The target is a HEAT repeat domain-containing protein from Eubacteriales, and the sequence used may be a single domain of it. The site is a mostly helical surface near its C-terminus, mixing charged and hydrophobic side chains, together with an adjoining loop. The binder is a nanobody, numbered sequentially rather than by an antibody scheme. All structures and binding effects are predictions, not measurements, and may be mistaken.

Target sequence: MIFGDKSKKIETYAKKGKSAKIIPLLTDRKKDVRMSAIKALGNIGDDHCVNNLLLLLGDPDPEIRRQTAASLGDIGKDVCKTHLQSRVKQETDEKVLDAMHDSIMRISAKVGYVK

Starting nanobody: EVQLLESGGGLVQAGDSLRLSCAASGRTSSTSYMGWFRQAPGKEREFVAAIRVKNGRTYYADSVKGRFTISRDNAKNTVYLQMNSLKPEDTAIYYCAALGERAIVSGSKDSDDTYWGQGTQVTVSS

Here is the predicted structure of the unmutated complex.
Amino acid sequence: MIFGDKSKKIETYAKKGKSAKIIPLLTDRKKDVRMSAIKALGNIGDDHCVNNLLLLLGDPDPEIRRQTAASLGDIGKDVCKTHLQSRVKQETDEKVLDAMHDSIMRISAKVGYVK
Amino acid sequence: EVQLLESGGGLVQAGDSLRLSCAASGRTSSTSYMGWFRQAPGKEREFVAAIRVKNGRTYYADSVKGRFTISRDNAKNTVYLQMNSLKPEDTAIYYCAALGERAIVSGSKDSDDTYWGQGTQVTVSS
């Protein structure tokens, strides 16, 4: 399978909401495929997308953690915010922290940030 | 501590525009976001819009997207809320807020790095 084909398949599956077809690509040997899959799951946002993305907040690669944080913000569910708030305490990479803060704010704007 | 001074509220008719201003002073170096919340009688205070100080990213509640625009004058530590196409449902006291990092991480406005203005009334008649 050539790289362009996987990227096009991910885009097609995302538009059709087919998260089950994308989730196996989270462990693809190509980082670009993994990154595209993480982004696409953020556009679907079902419970399977959330559960798999939450596991990736602990990935050893900071670029994967950053994209994961962004995708959880795209989903915009309260559970995503809660886990981001917990993981912020452990995160040390500045770009990942930026993405986590941005996503917490985006989710708060959507689900209510009330005193 | 941060002091916030709002202005620009008033009474208008549905479809009108208003521009709110909020000037920040004091120890503003720890402020991560500036924004607006609103509270209608008998309701909880709700988020309206915010701007991130470091990069100017903006955030809007779904109920105001496309109608309200938040902006910031960095030189004056002032944020603005341009409110277009106002509806009676927009009637509320509008509060300026300065939110620090702990307020964002905790999701609570009770943190030591959250500051509020006294509020400005916006009333939209039909």

Each candidate is built on the baseline, the best design so far, and compared with it.

The first candidate, Y59M, replaces a CDR2 tyrosine that hydrogen-bonds to target D102 and packs against D102, M105 and R106. Predicted affinity after Y59M stands below that of the baseline. Methionine still lies against target M105 and R106 but has no hydroxyl to offer D102, which probably accounts for the loss.

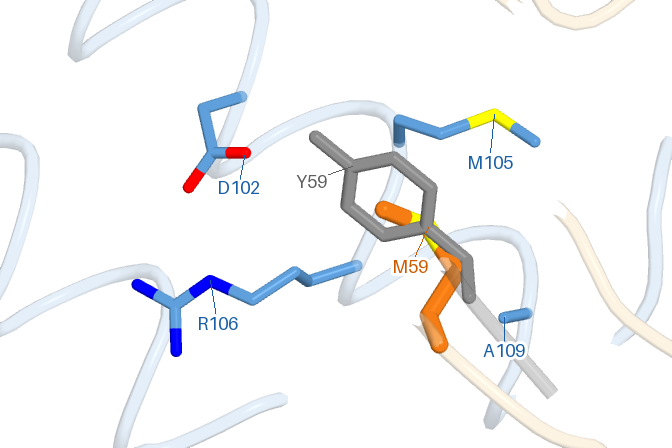
Y59M beside target D102, M105, R106 and A109, with the old side chain gray, the new one orange and the target's residues blue. Dashes in these pictures mark polar contacts in a single prediction; the discussion ignores those that don't recur across predictions.

Y59S/S108I/D110Q changes the same tyrosine and two CDR3 residues: S108, which grazes target Y113, and D110, which has no lasting contact. The combination is predicted to reduce affinity sharply. No reliable pose emerges. Serine may be too short to cover target M105 and R106, although the three effects cannot be separated.

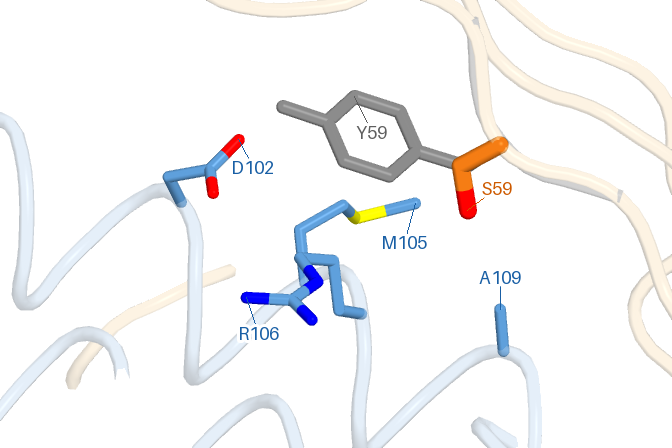
Y59S laid onto the baseline pose, near target D102, M105 and R106.

Y59R/D110N again replaces the tyrosine facing target D102 and the non-contacting aspartate. The variant's computed affinity appears far lower than the baseline's. Its placement on the target is uncertain; one possible cause is that the new arginine brings positive charge close to target R106.

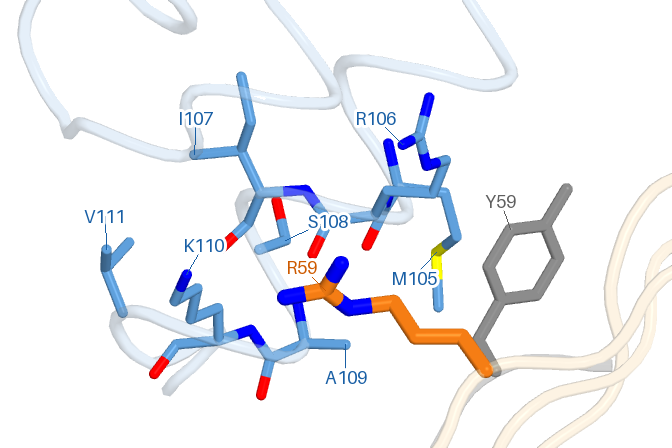
Y59R laid onto the baseline pose, near target M105, R106 and A109.

E101K/S108T/D110A reverses the charge of CDR3 E101, which hydrogen-bonds to and packs against target H101, and alters the peripheral S108 and D110. As far as predicted binding goes, the set is detrimental. The nanobody shifts, and K101 forms a salt bridge with target E94 while keeping a backbone hydrogen bond to H101. T108 and A110 contribute little contact. The new pairing may not repay the packing lost between binder F37 and target Y113, and between binder R57 and target D102.

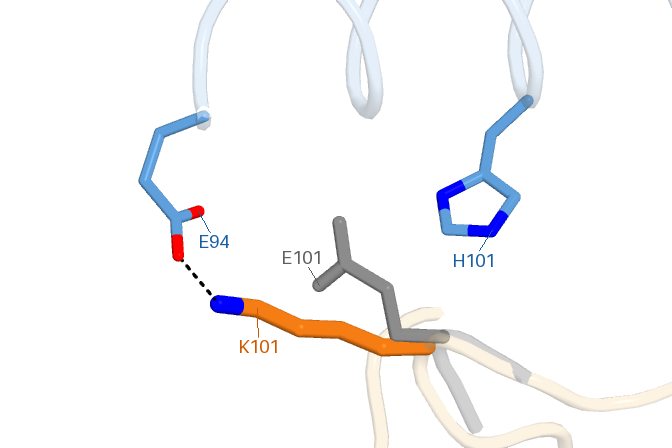
E101K with target E94 and H101, the old binder laid onto the new pose.

Y33E/I104V/K109L alters CDR1 Y33, which rests on target M105, and two CDR3 residues: I104, which meets the target's own I104, and K109, which brushes target K115. Modelled affinity after these mutations stands above the baseline's, and all three are carried forward. E33 hydrogen-bonds to target H101 while retaining M105, and V104 lies against both. L109 packs on target Y113, the backbones of L109 and G107 bond to that of target V114, and binder S106 gains a backbone hydrogen bond to target Q85. Better anchoring of CDR3 is a plausible explanation, but no single mutation can be credited.

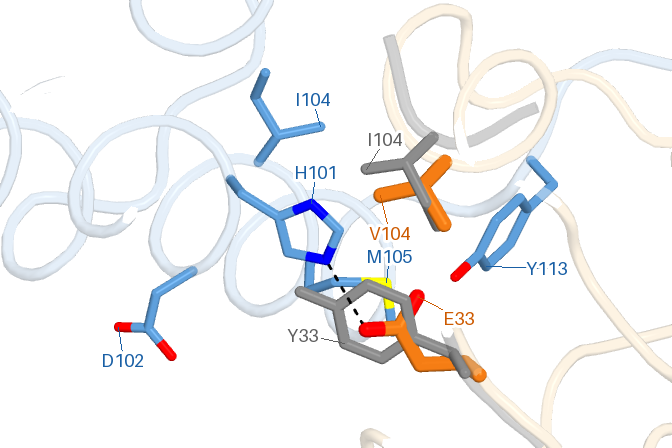
I104V and Y33E among target H101, D102, I104, M105 and Y113.

V104Y enlarges the valine lying against target H101 and M105. The substitution is expected to reduce affinity greatly. Tyrosine touches the same residues, but binder E101 loses its hydrogen bond to target H101, suggesting that the ring is too bulky to fit without disturbing its neighbours.

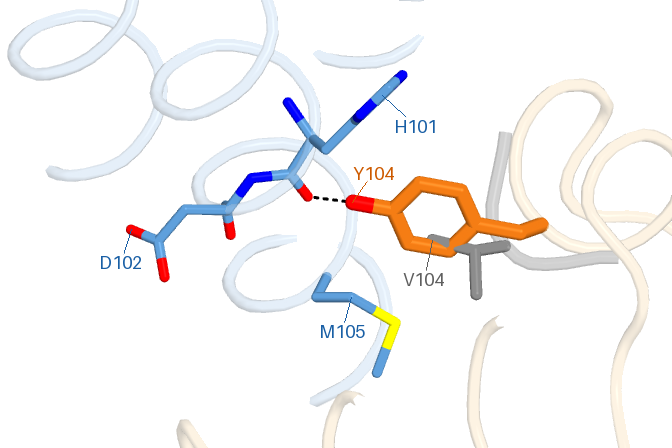
V104Y beside target H101, D102 and M105.

R52N removes a CDR2 arginine that forms a salt bridge with target D98 and both hydrogen-bonds to and packs against target H101. The variant's predicted affinity is higher, and it becomes the baseline. N52 itself hardly reaches H101. Binder R57, however, now pairs with target D98 in place of K54 and no longer sits close to the like-charged target R106, while binder E33 settles against H101. Removing one of three clustered basic side chains may let the surrounding residues arrange themselves better.

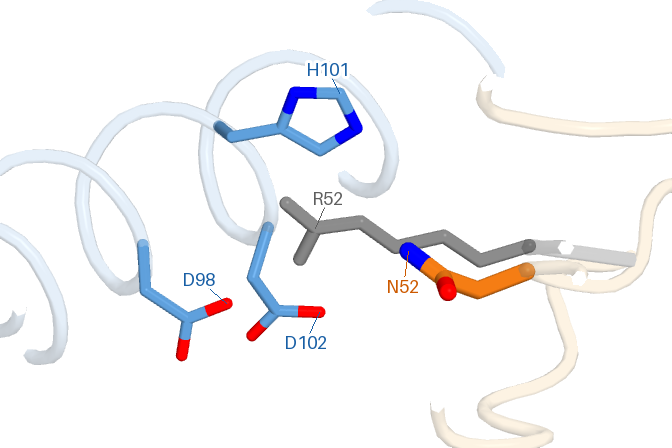
R52N near target D98, H101 and D102.

Y59M is then applied to this baseline, where the tyrosine still hydrogen-bonds to target D102 and lies against M105 and R106. For computed binding, it is strongly detrimental. The packing survives, but the bond to D102 goes, as do binder E33's contacts with target H101 and binder R57's salt bridge to target D98, although K54 regains D98. In this setting, the tyrosine seems to steady a wider polar network.

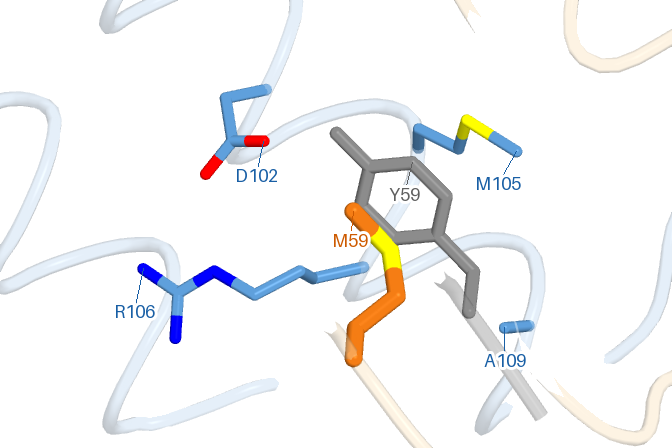
Y59M beside target D102, M105, R106 and A109.

N52Y/G107T/S108A changes N52, marginally in contact with target H101; G107, whose backbone bonds to target V114; and S108, which skims target V114 and K115. Predicted affinity stands far below the baseline's. In a shifted pose, Y52 hydrogen-bonds to target D98 and packs on H101, T107 rests on target Q85 without the V114 bond, and A108 makes no lasting contact. Binder V104 also leaves target M105. Added bulk at 52 or 107 may displace the loops.

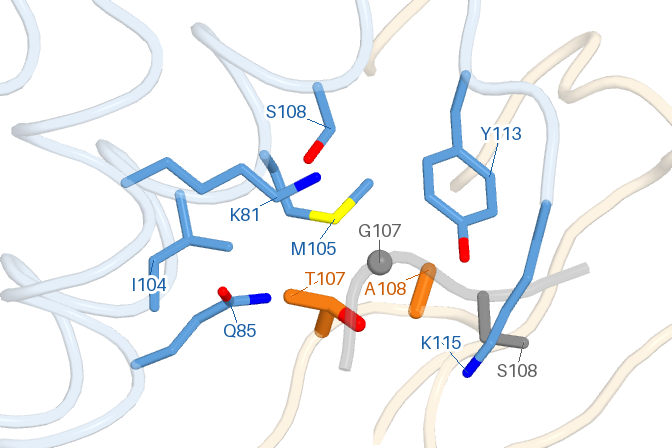
G107T and S108A near target Q85, S108, Y113 and K115.

S106G/S108P/L109Y alters S106, which has a backbone hydrogen bond to target Q85, the peripheral S108, and L109, which holds target Y113 and V114. These substitutions are predicted to weaken binding substantially. The pose moves, G106 only grazes Q85, and neither P108 nor Y109 stays on the target. Binder E33 and V104 also lose target H101. Glycine and proline both change backbone preferences, so the loop may no longer keep its anchoring shape.

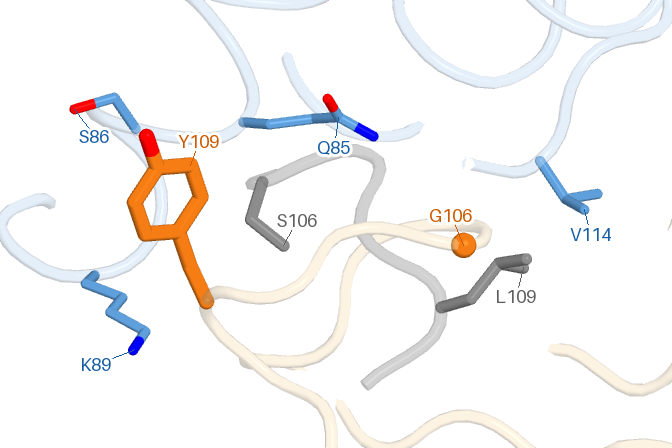
L109Y and S106G near target Q85 and V114, the old binder laid onto the new pose.

R57Y replaces the CDR2 arginine that forms salt bridges with target D98 and D102 and packs against the latter. The variant's expected affinity is much lower than the baseline's. Tyrosine keeps the packing but cannot supply the charge, and binder E33 and V104 lose contact with target H101. This acidic patch apparently needs a positive partner here.

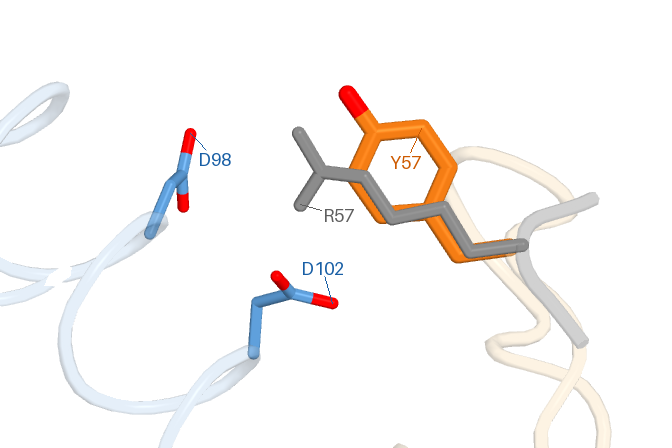
R57Y facing target D98 and D102.

V104H/L109R replaces the valine on target H101 and M105 and the leucine on target Y113 and V114. In terms of predicted binding, the pair is highly detrimental. No dependable pose is found. Both mutations put larger, polar side chains into hydrophobic contacts, and either could be responsible.

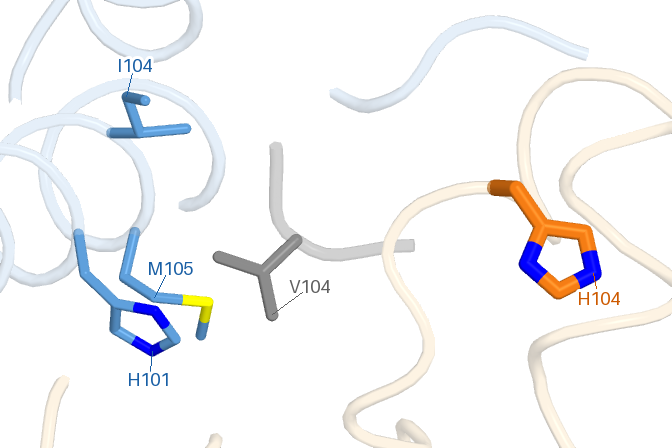
V104H laid onto the baseline pose, near target H101, I104 and M105.

S32Y/Y59M enlarges CDR1 S32, which scarcely reaches target H101, and replaces the tyrosine bonded to target D102. Computed affinity stands above the baseline's, and both mutations are kept. Y32 packs on H101, and M59 spans target M105, R106 and A109. Binder N52 now hydrogen-bonds to D102 and packs on M105, while binder E33 turns from H101 to bond with target Y113; binder R57 gives up target D98. Because Y59M alone fares much worse on the same baseline, S32Y makes the difference, perhaps by prompting a rearrangement in which N52 takes over the bond to D102. S32Y alone is untested.

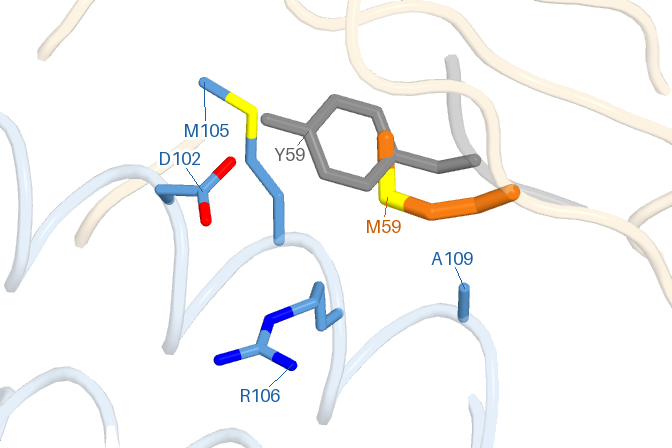
Y59M with target D102, M105, R106 and A109.

N52F/L99V/G107A alters N52, now engaged with target D102 and M105; CDR3 L99, which lies against target Y113; and G107, bonded to the target V114 backbone. The combination is predicted to reduce affinity severely. The complex cannot be modelled with confidence. Phenylalanine cannot donate the hydrogen bond to D102, valine has less reach than leucine, and alanine may crowd the backbone pairing, so any of them could contribute.

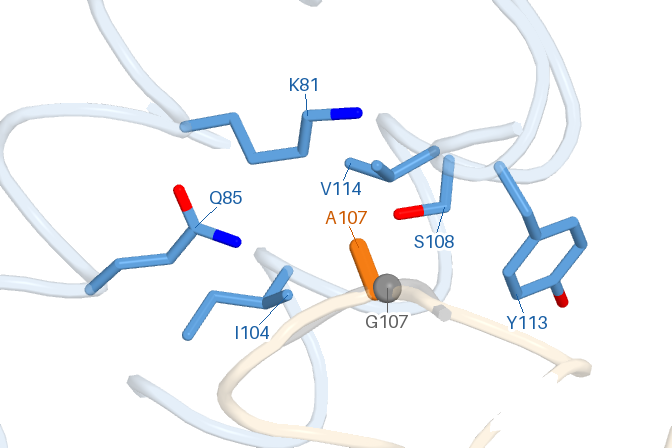
G107A near target Q85, S108, Y113 and V114.

Y32V/E101S/V104I changes three residues that pack on target H101, of which E101 also hydrogen-bonds to it and V104 also meets target M105. The variant's modelled affinity appears far lower than the baseline's. V32 moves to M105, and S101 barely reaches H101. The new isoleucine keeps the valine's contacts and adds target I104, but binder S106 loses its bond to target Q85. Uncovering H101 is a likely cause, though the mutations are not tested separately.

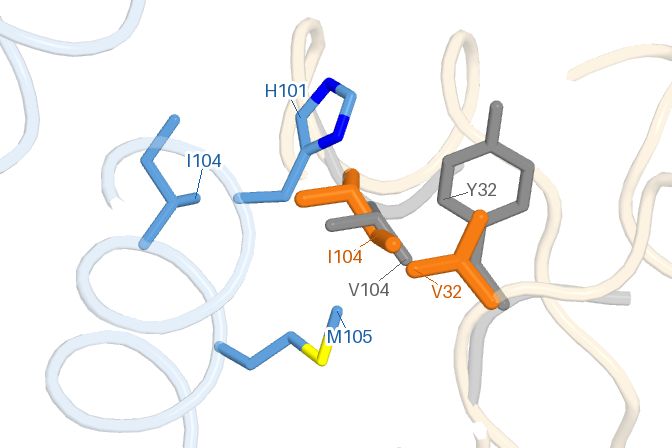
V104I and Y32V beside target H101, I104 and M105.

The best design overall is therefore S32Y/Y33E/R52N/Y59M/I104V/K109L, predicted to bind far better than the starting nanobody, with a confidently modelled interface.

Final nanobody: EVQLLESGGGLVQAGDSLRLSCAASGRTSSTYEMGWFRQAPGKEREFVAAINVKNGRTMYADSVKGRFTISRDNAKNTVYLQMNSLKPEDTAIYYCAALGERAVVSGSLDSDDTYWGQGTQVTVSS

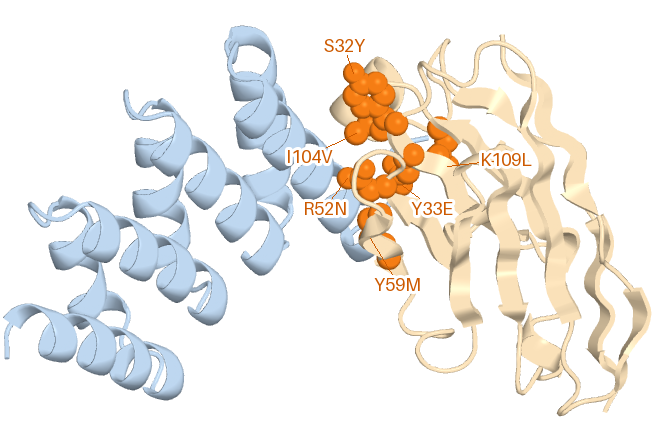
The final complex, with the target pale blue, the binder pale orange and side chains that differ from the start as orange spheres.

The predictions favor a binder that surrounds target H101 and M105, using an aromatic ring at 32, glutamate at 101 and a compact valine at 104. The acidic target D98 and D102 call for positive charge from binder K54 and R57, and for hydrogen-bond donors such as N52 and N55. At binder position 59, methionine covers target M105, R106 and A109 but is favored only alongside Y32; otherwise tyrosine is preferred. Target Y113 suits hydrophobic partners, namely framework F37 and F47 and CDR3 L99 and L109, plus a hydrogen bond from binder E33. CDR3 is further anchored by backbone hydrogen bonds from V105 and S106 to target Q85, and from G107 and L109 to target V114, with V105 packing on target V88.

The clearest changes to avoid, on these predictions, are a bulky ring at binder position 104, loss of the charge at 57, and removal of Y59 without another donor for target D102. Large aromatics at 52 and further changes to binder residues 106 to 109 also look unfavorable, although that evidence comes only from combined mutations.